The starting design was an antibody Fv set against a Txe/YoeB family addiction module toxin from Lactobacillus. All structures and binding outcomes here were computed, and none has been tested experimentally.

Target: MDLIWTDRAWNEYLTWYSKGESKIVKRINKLIEDIKRHPYTGIGRPEGMQKDSQHRWARRVTHSDRLVYCIEDHRLVIYSCMTHYEGFKNDK

Starting design: VH: QVQLVESGPEMRKPGESLKISCKTSGYIFTKYLIAWVRQLPGKGLQWMGIIVPNTGDKRYHPSVQGHVTMSTDSSLTTAYLQWSSLKASDTGIYYCARVALSKPGEPTFDSWGQGTLVTVSS VL: DIQLTQSPDSLAVSLGERATINCKSSQSLFDSEEQKNLLAWYQHKSGQPPKLLFFWASTRASGVSDRFSGSGSGTDFTLTIDNLQAEDVALYYCQHNDDSSPNFGQGTKLEIK

Backbone model:
Amino acid sequence: MDLIWTDRAWNEYLTWYSKGESKIVKRINKLIEDIKRHPYTGIGRPEGMQKDSQHRWARRVTHSDRLVYCIEDHRLVIYSCMTHYEGFKNDK
Amino acid sequence: QVQLVESGPEMRKPGESLKISCKTSGYIFTKYLIAWVRQLPGKGLQWMGIIVPNTGDKRYHPSVQGHVTMSTDSSLTTAYLQWSSLKASDTGIYYCARVALSKPGEPTFDSWGQGTLVTVSS
Amino acid sequence: DIQLTQSPDSLAVSLGERATINCKSSQSLFDSEEQKNLLAWYQHKSGQPPKLLFFWASTRASGVSDRFSGSGSGTDFTLTIDNLQAEDVALYYCQHNDDSSPNFGQGTKLEIK
Repeated sequence: MDLIWTDRAWNEYLTWYSKGESKIVKRINKLIEDIKRHPYTGIGRPEGMQKDSQHRWARRVTHSDRLVYCIEDHRLVIYSCMTHYEGFKNDK
Repeated sequence: QVQLVESGPEMRKPGESLKISCKTSGYIFTKYLIAWVRQLPGKGLQWMGIIVPNTGDKRYHPSVQGHVTMSTDSSLTTAYLQWSSLKASDTGIYYCARVALSKPGEPTFDSWGQGTLVTVSS
Repeated sequence: DIQLTQSPDSLAVSLGERATINCKSSQSLFDSEEQKNLLAWYQHKSGQPPKLLFFWASTRASGVSDRFSGSGSGTDFTLTIDNLQAEDVALYYCQHNDDSSPNFGQGTKLEIK
């Protein structure tokens, strides 16, 4: 399964590294590998985003941050990984 | 082809300011971090800090925190290292390097500038 | 923070012989998710920028001679240079990136005996 990062997601990933948050970087890596094995179940409390036209899913990175992703044509697309929880509430 | 070209050698006195540059080409500037690495006389390589070009988020090694400033200009694909007040102990060679995180868990300094010699003499 | 200690600090080796440089980390550099050791080796010749030799401890970077090899796991790593040539005179550094602090070992100076 090919891994695709949006510009936002990639910059957030680089920012976790530059902040010295190596455990968070490793957490994101672990979530991505788990998604490749079980896209909609597994670690990080996978949750479908309600009323999302892109059928995106989320997994917990920290208490307040989420890895937002979608599976399209055998591609795993990462939309964000430093996501404020309030963004998901607005998608209702 | 990836290139990092640093500004030329600098001679300064203690207390003077200095800004050196690292012009990049051959890759998408905002997709990689930039690191600064120094080699002081008789010492090995020491990382000084890393910066995310697109956001300006950055982290310094404790030994240079508060003494240097890193910055970038994405329109010029250039990274900068700056001192407001040089010390004689800043004499050394300063490298910029591209930090690749092209895959999770693969941070490498895969391309380097030629180095800028900074000489600070009292 | 993870500390890297290289040994020896310097060595002199005859042309055509084998040079061996060791790097020891204070903590394991093995990443269980990637199944890789997060250690790199660099060559720094006088008057040139550093050059990446290996990443993941043993994966050769592009353009690096097969006379060089990287090995080891966990906390103990080795850079080996077979059939030593004059152009191999350099400082050699190991580096880790496991904790987002990309520290180098203190370096090992390699000279021709």

Numbering runs sequentially along each chain. Binder residues are marked HC (heavy chain) or LC (light chain), and unmarked residues are the target's.

The Fv sat on helical surfaces either side of the loop residue Gly20. HC Leu33, HC Ile50, HC Val52 and HC Leu101 covered a patch around Leu14 and Tyr17. Around it, HC Lys31, HC Asp57 and LC Asp98 formed salt bridges with Asp7, Lys19 and Lys26, respectively. Each round mutated the best design so far, called the parent.

## Round 1

LC Asp98Gly removed the CDR-L3 carboxylate that paired with Lys26. Against the parent, it was predicted to leave binding essentially unchanged. The glycine made no steady contact, suggesting that this salt bridge contributed little. The parent was kept.

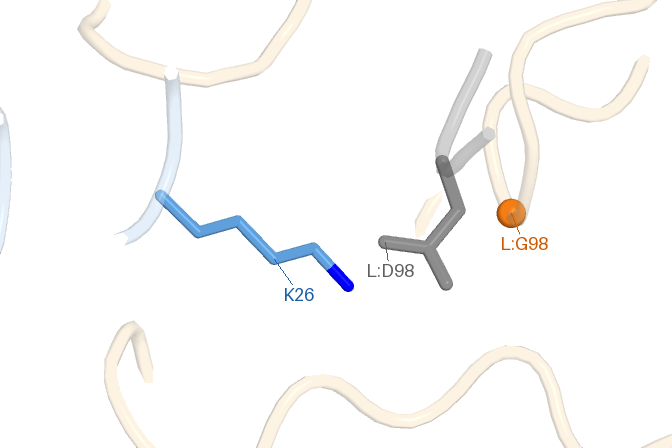
LC Asp98Gly is shown near Lys26, with the old side chain gray, the new one orange and target residues blue. The close-ups each come from a single predicted structure, whose polar contacts are dashed; the discussion ignores those that don't recur across predictions.

## Round 2

This round combined HC Asp57Gln + HC Ser102Arg + LC Asp99Pro + LC Ser100Phe. HC Asp57 had engaged Thr15, Ser18 and Lys19, LC Ser100 had rested on Tyr17 and Gly20, and the other two only grazed the target. The set was expected to weaken the complex greatly. No reliable pose emerged to reveal a culprit, and it was dropped.

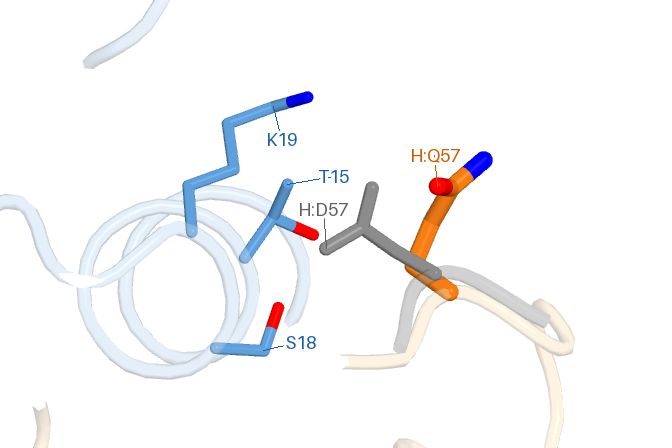
HC Asp57Gln is laid onto the parent's pose beside Thr15, Ser18 and Lys19.

## Round 3

In HC Asn54Ser + LC Glu34Tyr, the asparagine had lain against Asn11, while the glutamate had no steady partner. The variant's predicted binding paralleled the parent's. The serine hydrogen-bonded to Asn11, and the tyrosine reached Lys26 and hydrogen-bonded to Asn29, but LC Asp98 lost its salt bridge. Gains and losses may have cancelled, and the parent stayed.

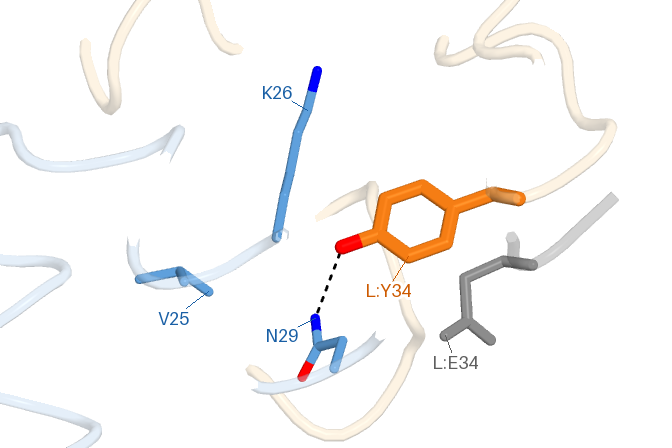
LC Glu34Tyr is shown with Val25, Lys26 and Asn29.

## Round 4

HC Val52Phe + HC Arg59Gly + HC Pro107Gly + LC Ser100Glu replaced residues touching Leu14, Tyr17, Ser18 and Gly20, including the arginine's hydrogen bond to the Ser18 backbone. The computed effect on binding was severely detrimental. The variant could not be placed with confidence and was discarded. The two glycines may have stripped away contacts and loosened their loops, though neither was tested alone.

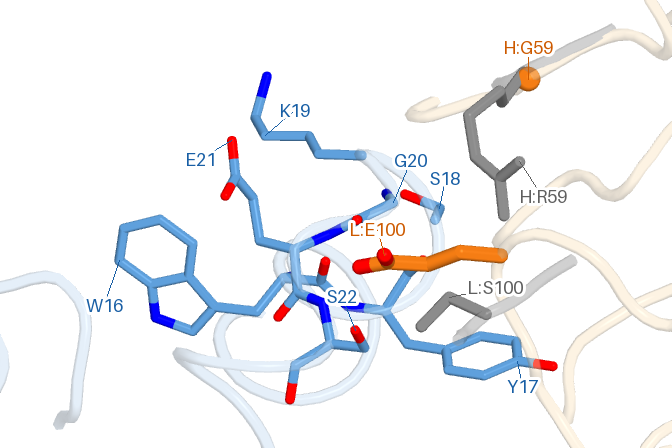
LC Ser100Glu and HC Arg59Gly are laid onto the parent's pose along Trp16 to Ser22.

## Round 5

Next came HC Asp57Gly + LC Asp31Ile + LC Asp99Asn + LC Pro102Asp. Only HC Asp57 had substantial contacts, with Thr15, Ser18 and Lys19. Together the mutations weakened predicted binding. The glycine merely brushed Ser18, and LC Ser100 came away from Tyr17 and Gly20. Either loss could have mattered, and the parent was retained.

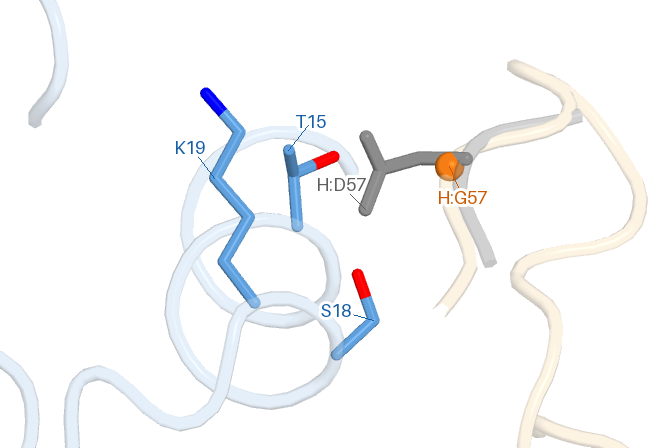
HC Asp57Gly is shown with Thr15, Ser18 and Lys19.

## Round 6

HC Arg59Tyr changed the CDR-H2 residue that lay over Ser18 and Gly20 and bonded to the Ser18 backbone. In modelled binding, the variant was far inferior to the parent. It gave no trustworthy pose and was dropped. This single mutation implicated the arginine directly, probably because a rigid ring cannot reproduce its flexible reach toward the backbone.

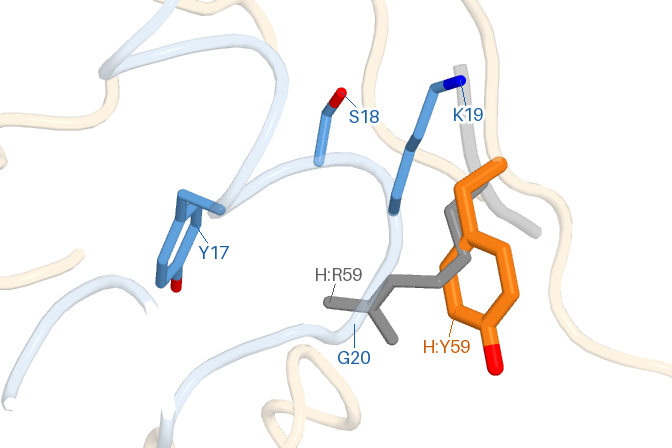
HC Arg59Tyr is shown with Tyr17, Ser18, Lys19 and Gly20.

## Round 7

HC Leu101Lys + HC Ser102Leu altered CDR-H3, where the leucine had covered Leu14 and Tyr17 and the serine had skimmed Trp10. The pair was predicted to make a much poorer binder. With no dependable pose, the cause remained uncertain, although burying a charge against that hydrophobic patch would plausibly be costly. The parent stood.

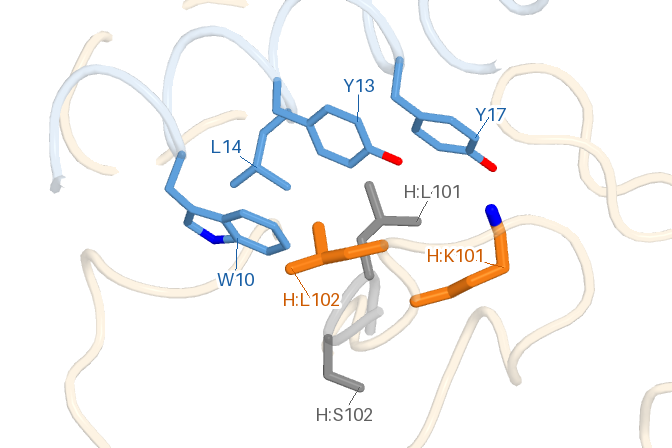
HC Leu101Lys and HC Ser102Leu are laid onto the parent's pose near Trp10, Tyr13, Leu14 and Tyr17.

## Round 8

The mutations were HC Val52Phe + HC Thr55Ser + HC Leu101Phe + LC Glu33Thr. The valine had touched Leu14, the leucine Leu14 and Tyr17, and the glutamate Lys30, while the threonine was marginal. The combination was expected to strengthen the complex, and it became the parent.

HC Phe101 now spanned Trp10, Tyr13, Leu14 and Tyr17, and HC Phe52 covered Asn11, Leu14 and Thr15. LC Thr33 met Asn29 and the target's Glu33. Fuller coverage of the hydrophobic face probably helped, though no mutation was isolated. The new pose also cost HC Asp57 its hydrogen bond to Ser18 and brought LC Glu34 near the like-charged Glu33.

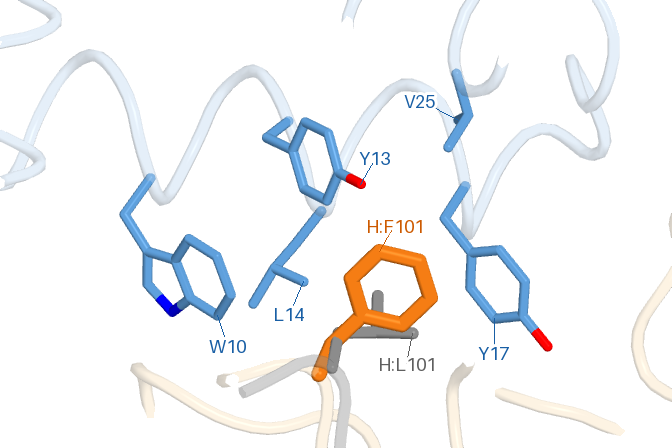
HC Leu101Phe is shown among Trp10, Tyr13, Leu14, Tyr17 and Val25.

## Round 9

HC Phe52Val + HC Pro107Leu + LC Glu34Val + LC Ser100Phe changed residues lying, respectively, on the Leu14 patch, on Tyr17, near Glu33 and on Gly20. The variant underperformed the parent in predicted binding and was set aside. LC Phe100 reached Tyr17, Glu21, Ser22 and Val25, and the charge repulsion disappeared, but HC Val52 retained only Leu14. That retreat, or losing the proline's rigidity, may have outweighed the gains.

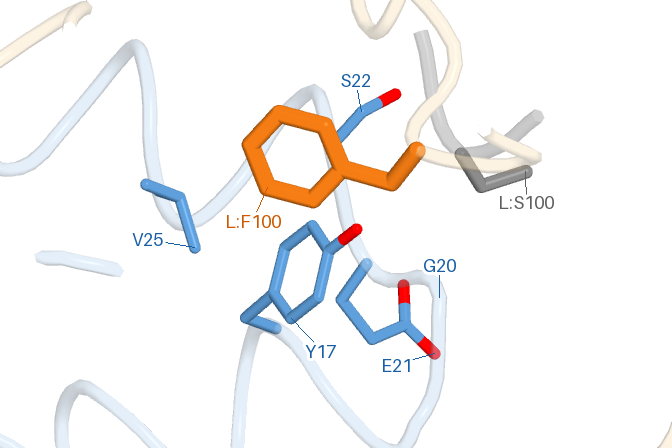
LC Ser100Phe is shown with Tyr17, Gly20, Glu21, Ser22 and Val25.

## Round 10

This round tried HC Arg59Tyr + HC Pro104His + LC Asp31Ser + LC Asp99Asn. The arginine had been bonding to the backbone of both Tyr17 and Ser18, the proline touched Leu3, and the aspartates were peripheral. The computed effect on binding was unfavorable, so the parent remained. HC His104 gained hydrogen bonds to Asn29 and Glu33, but HC Tyr59 kept only the Gly20 contact. As in round 6, losing the arginine's backbone bonding was the likely cost.

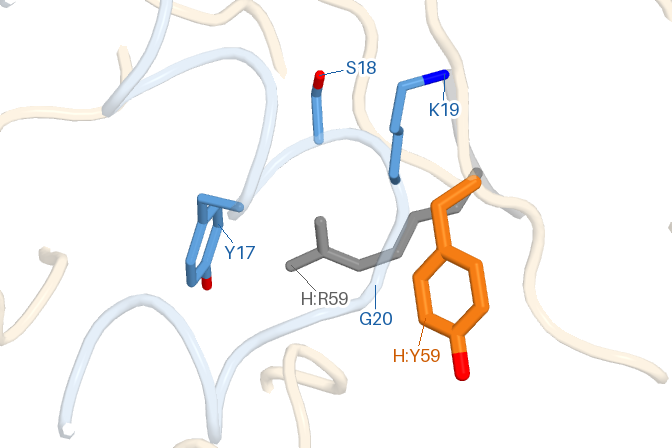
HC Arg59Tyr is shown beside the stretch from Tyr17 to Gly20.

## Round 11

HC Tyr32Ser shortened a CDR-H1 residue that had only brushed Leu14. It left predicted binding about the same and was not adopted. The serine brushed Leu14 too, so the ring apparently added little to the interface.

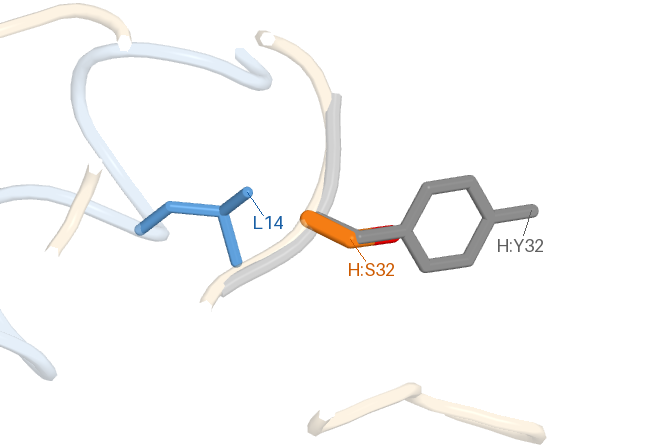
HC Tyr32Ser is shown next to Leu14.

## Round 12

LC Glu34Tyr, this time alone, replaced the carboxylate sitting near the target's Glu33. It presumably made the binder superior to the parent in modelled affinity, and was carried forward. The tyrosine lay against Asn29 and Glu33 and hydrogen-bonded to Asn29, apparently trading repulsion for useful contact. The parent in round 3 had shown no such repulsion to relieve, which may explain the different result.

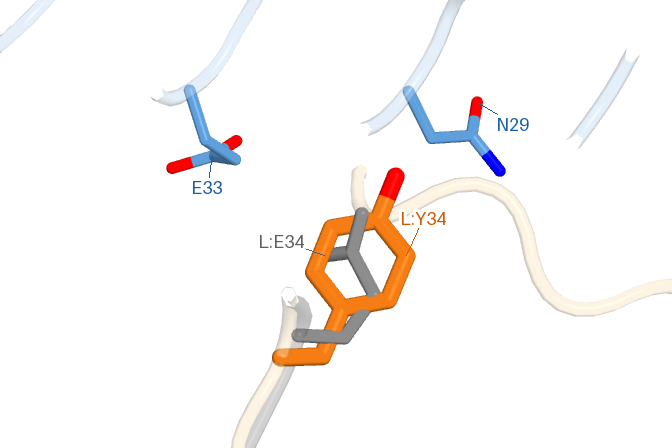
LC Glu34Tyr is shown with Asn29 and Glu33.

## Round 13

In HC Phe52Gln + HC Asp57Val, the phenylalanine had been resting on Asn11 and Leu14, and the aspartate pairing with Lys19. The two were predicted to give a better binder, which became the parent.

The glutamine packed against Leu14 and Thr15 while hydrogen-bonding to Thr15 and the Asn11 backbone, a good match for this partly polar edge. The valine lay against Ser18 and Lys19. Their shares could not be separated, but the Lys19 salt bridge was evidently dispensable here.

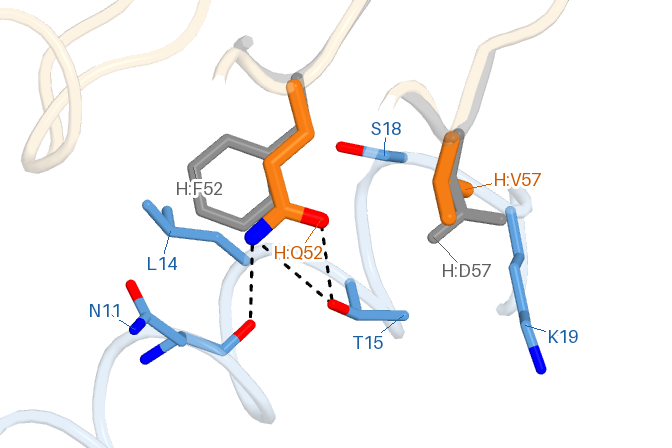
HC Phe52Gln and HC Asp57Val are shown with Asn11, Leu14, Thr15, Ser18 and Lys19.

## Round 14

LC Tyr34His swapped the ring that touched Glu33 and hydrogen-bonded to Asn29. This was expected to leave the complex about as strong. Histidine still lay against both residues without the hydrogen bond, suggesting that a ring without negative charge sufficed. The tyrosine stayed.

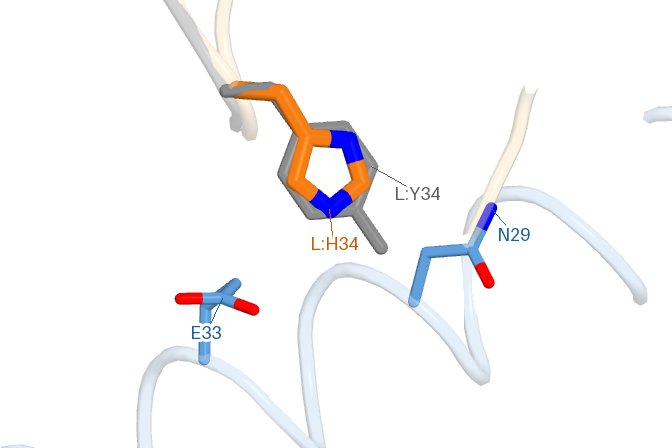
LC Tyr34His is shown with Asn29 and Glu33.

## Round 15

LC Asn97His + LC Asp99Glu changed an asparagine hydrogen-bonded to Tyr17 and an aspartate at the fringe of Ser22. Predicted binding roughly matched the parent's, and neither was kept. Both new residues made only glancing contact, so the bond to Tyr17 seemed to carry little weight.

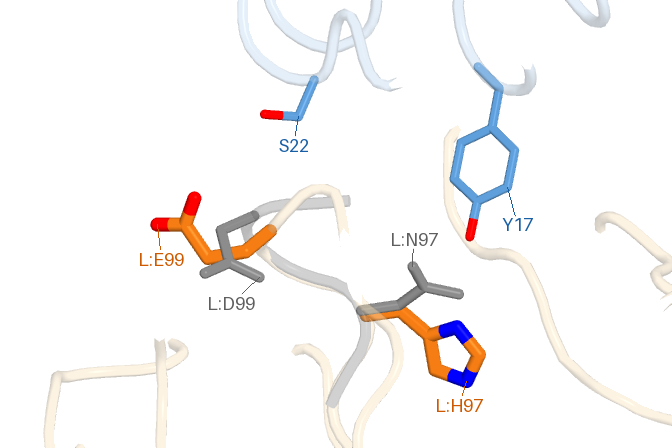
LC Asn97His and LC Asp99Glu are shown with Tyr17 and Ser22.

## Round 16

HC Lys58Asn altered a residue that scarcely reached Ser18. Its computed effect on binding was neutral, and the parent stood. The asparagine was similarly remote, presumably leaving little to gain or lose.

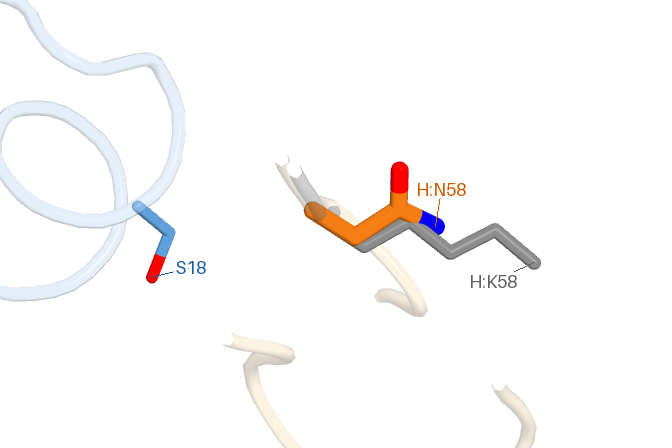
HC Lys58Asn is shown near Ser18.

## Round 17

LC Asp31Glu + LC Leu38Thr replaced two residues that grazed Lys26. The pair left predicted binding essentially unchanged and was not retained. Neither new residue held a steady contact, and LC Tyr34 lost its bond to Asn29, again suggesting that this bond was optional.

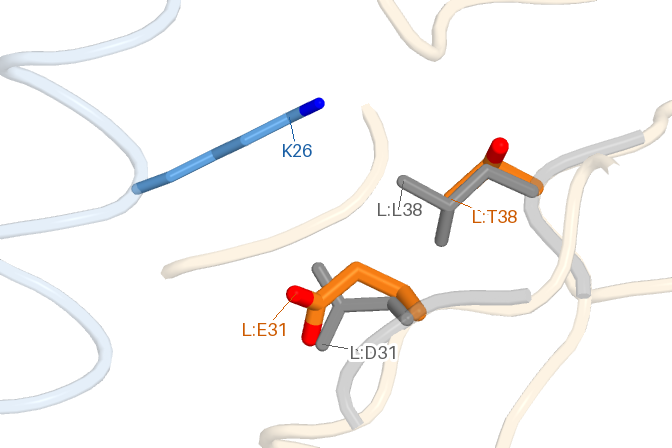
LC Asp31Glu and LC Leu38Thr are shown near Lys26.

## The final design

The best design was the round 13 variant, with a confidently modelled interface and far better predicted binding than the start. It carried HC Val52Gln + HC Thr55Ser + HC Asp57Val + HC Leu101Phe + LC Glu33Thr + LC Glu34Tyr.

Final design: VH: QVQLVESGPEMRKPGESLKISCKTSGYIFTKYLIAWVRQLPGKGLQWMGIIQPNSGVKRYHPSVQGHVTMSTDSSLTTAYLQWSSLKASDTGIYYCARVAFSKPGEPTFDSWGQGTLVTVSS VL: DIQLTQSPDSLAVSLGERATINCKSSQSLFDSTYQKNLLAWYQHKSGQPPKLLFFWASTRASGVSDRFSGSGSGTDFTLTIDNLQAEDVALYYCQHNDDSSPNFGQGTKLEIK

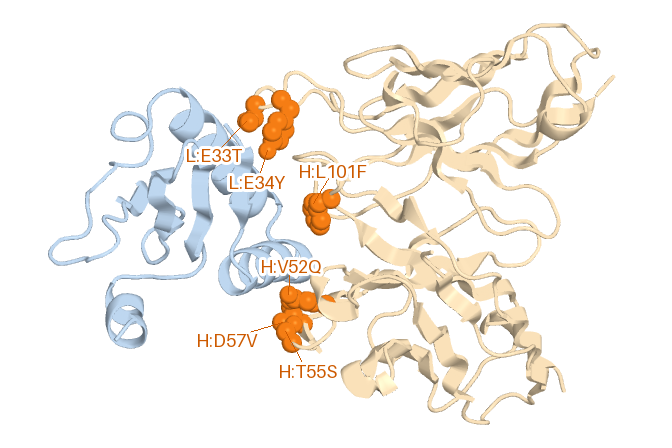
The whole final complex is shown with the target pale blue, the binder pale orange and side chains that differ from the start as orange spheres.

The predictions favored a hydrophobic centre, with an aromatic residue at HC 101 over Trp10, Tyr13, Leu14 and Tyr17, supported by HC Leu33, HC Ile50 and HC Pro107. At its edge, they favored arginine at HC 59 to bind the Tyr17 and Ser18 backbone, and glutamine at HC 52 together with valine at HC 57. Against Asn29 and Glu33, they favored tyrosine or histidine at LC 34. HC Lys31 kept its salt bridge to Asp7 but was never varied.

The predictions argued most clearly against replacing HC Arg59 or leaving an acidic side chain beside the target's Glu33. On the weaker evidence of combined mutations, they also disfavored a charge at HC 101, glycine at HC 57 and loss of HC Pro107.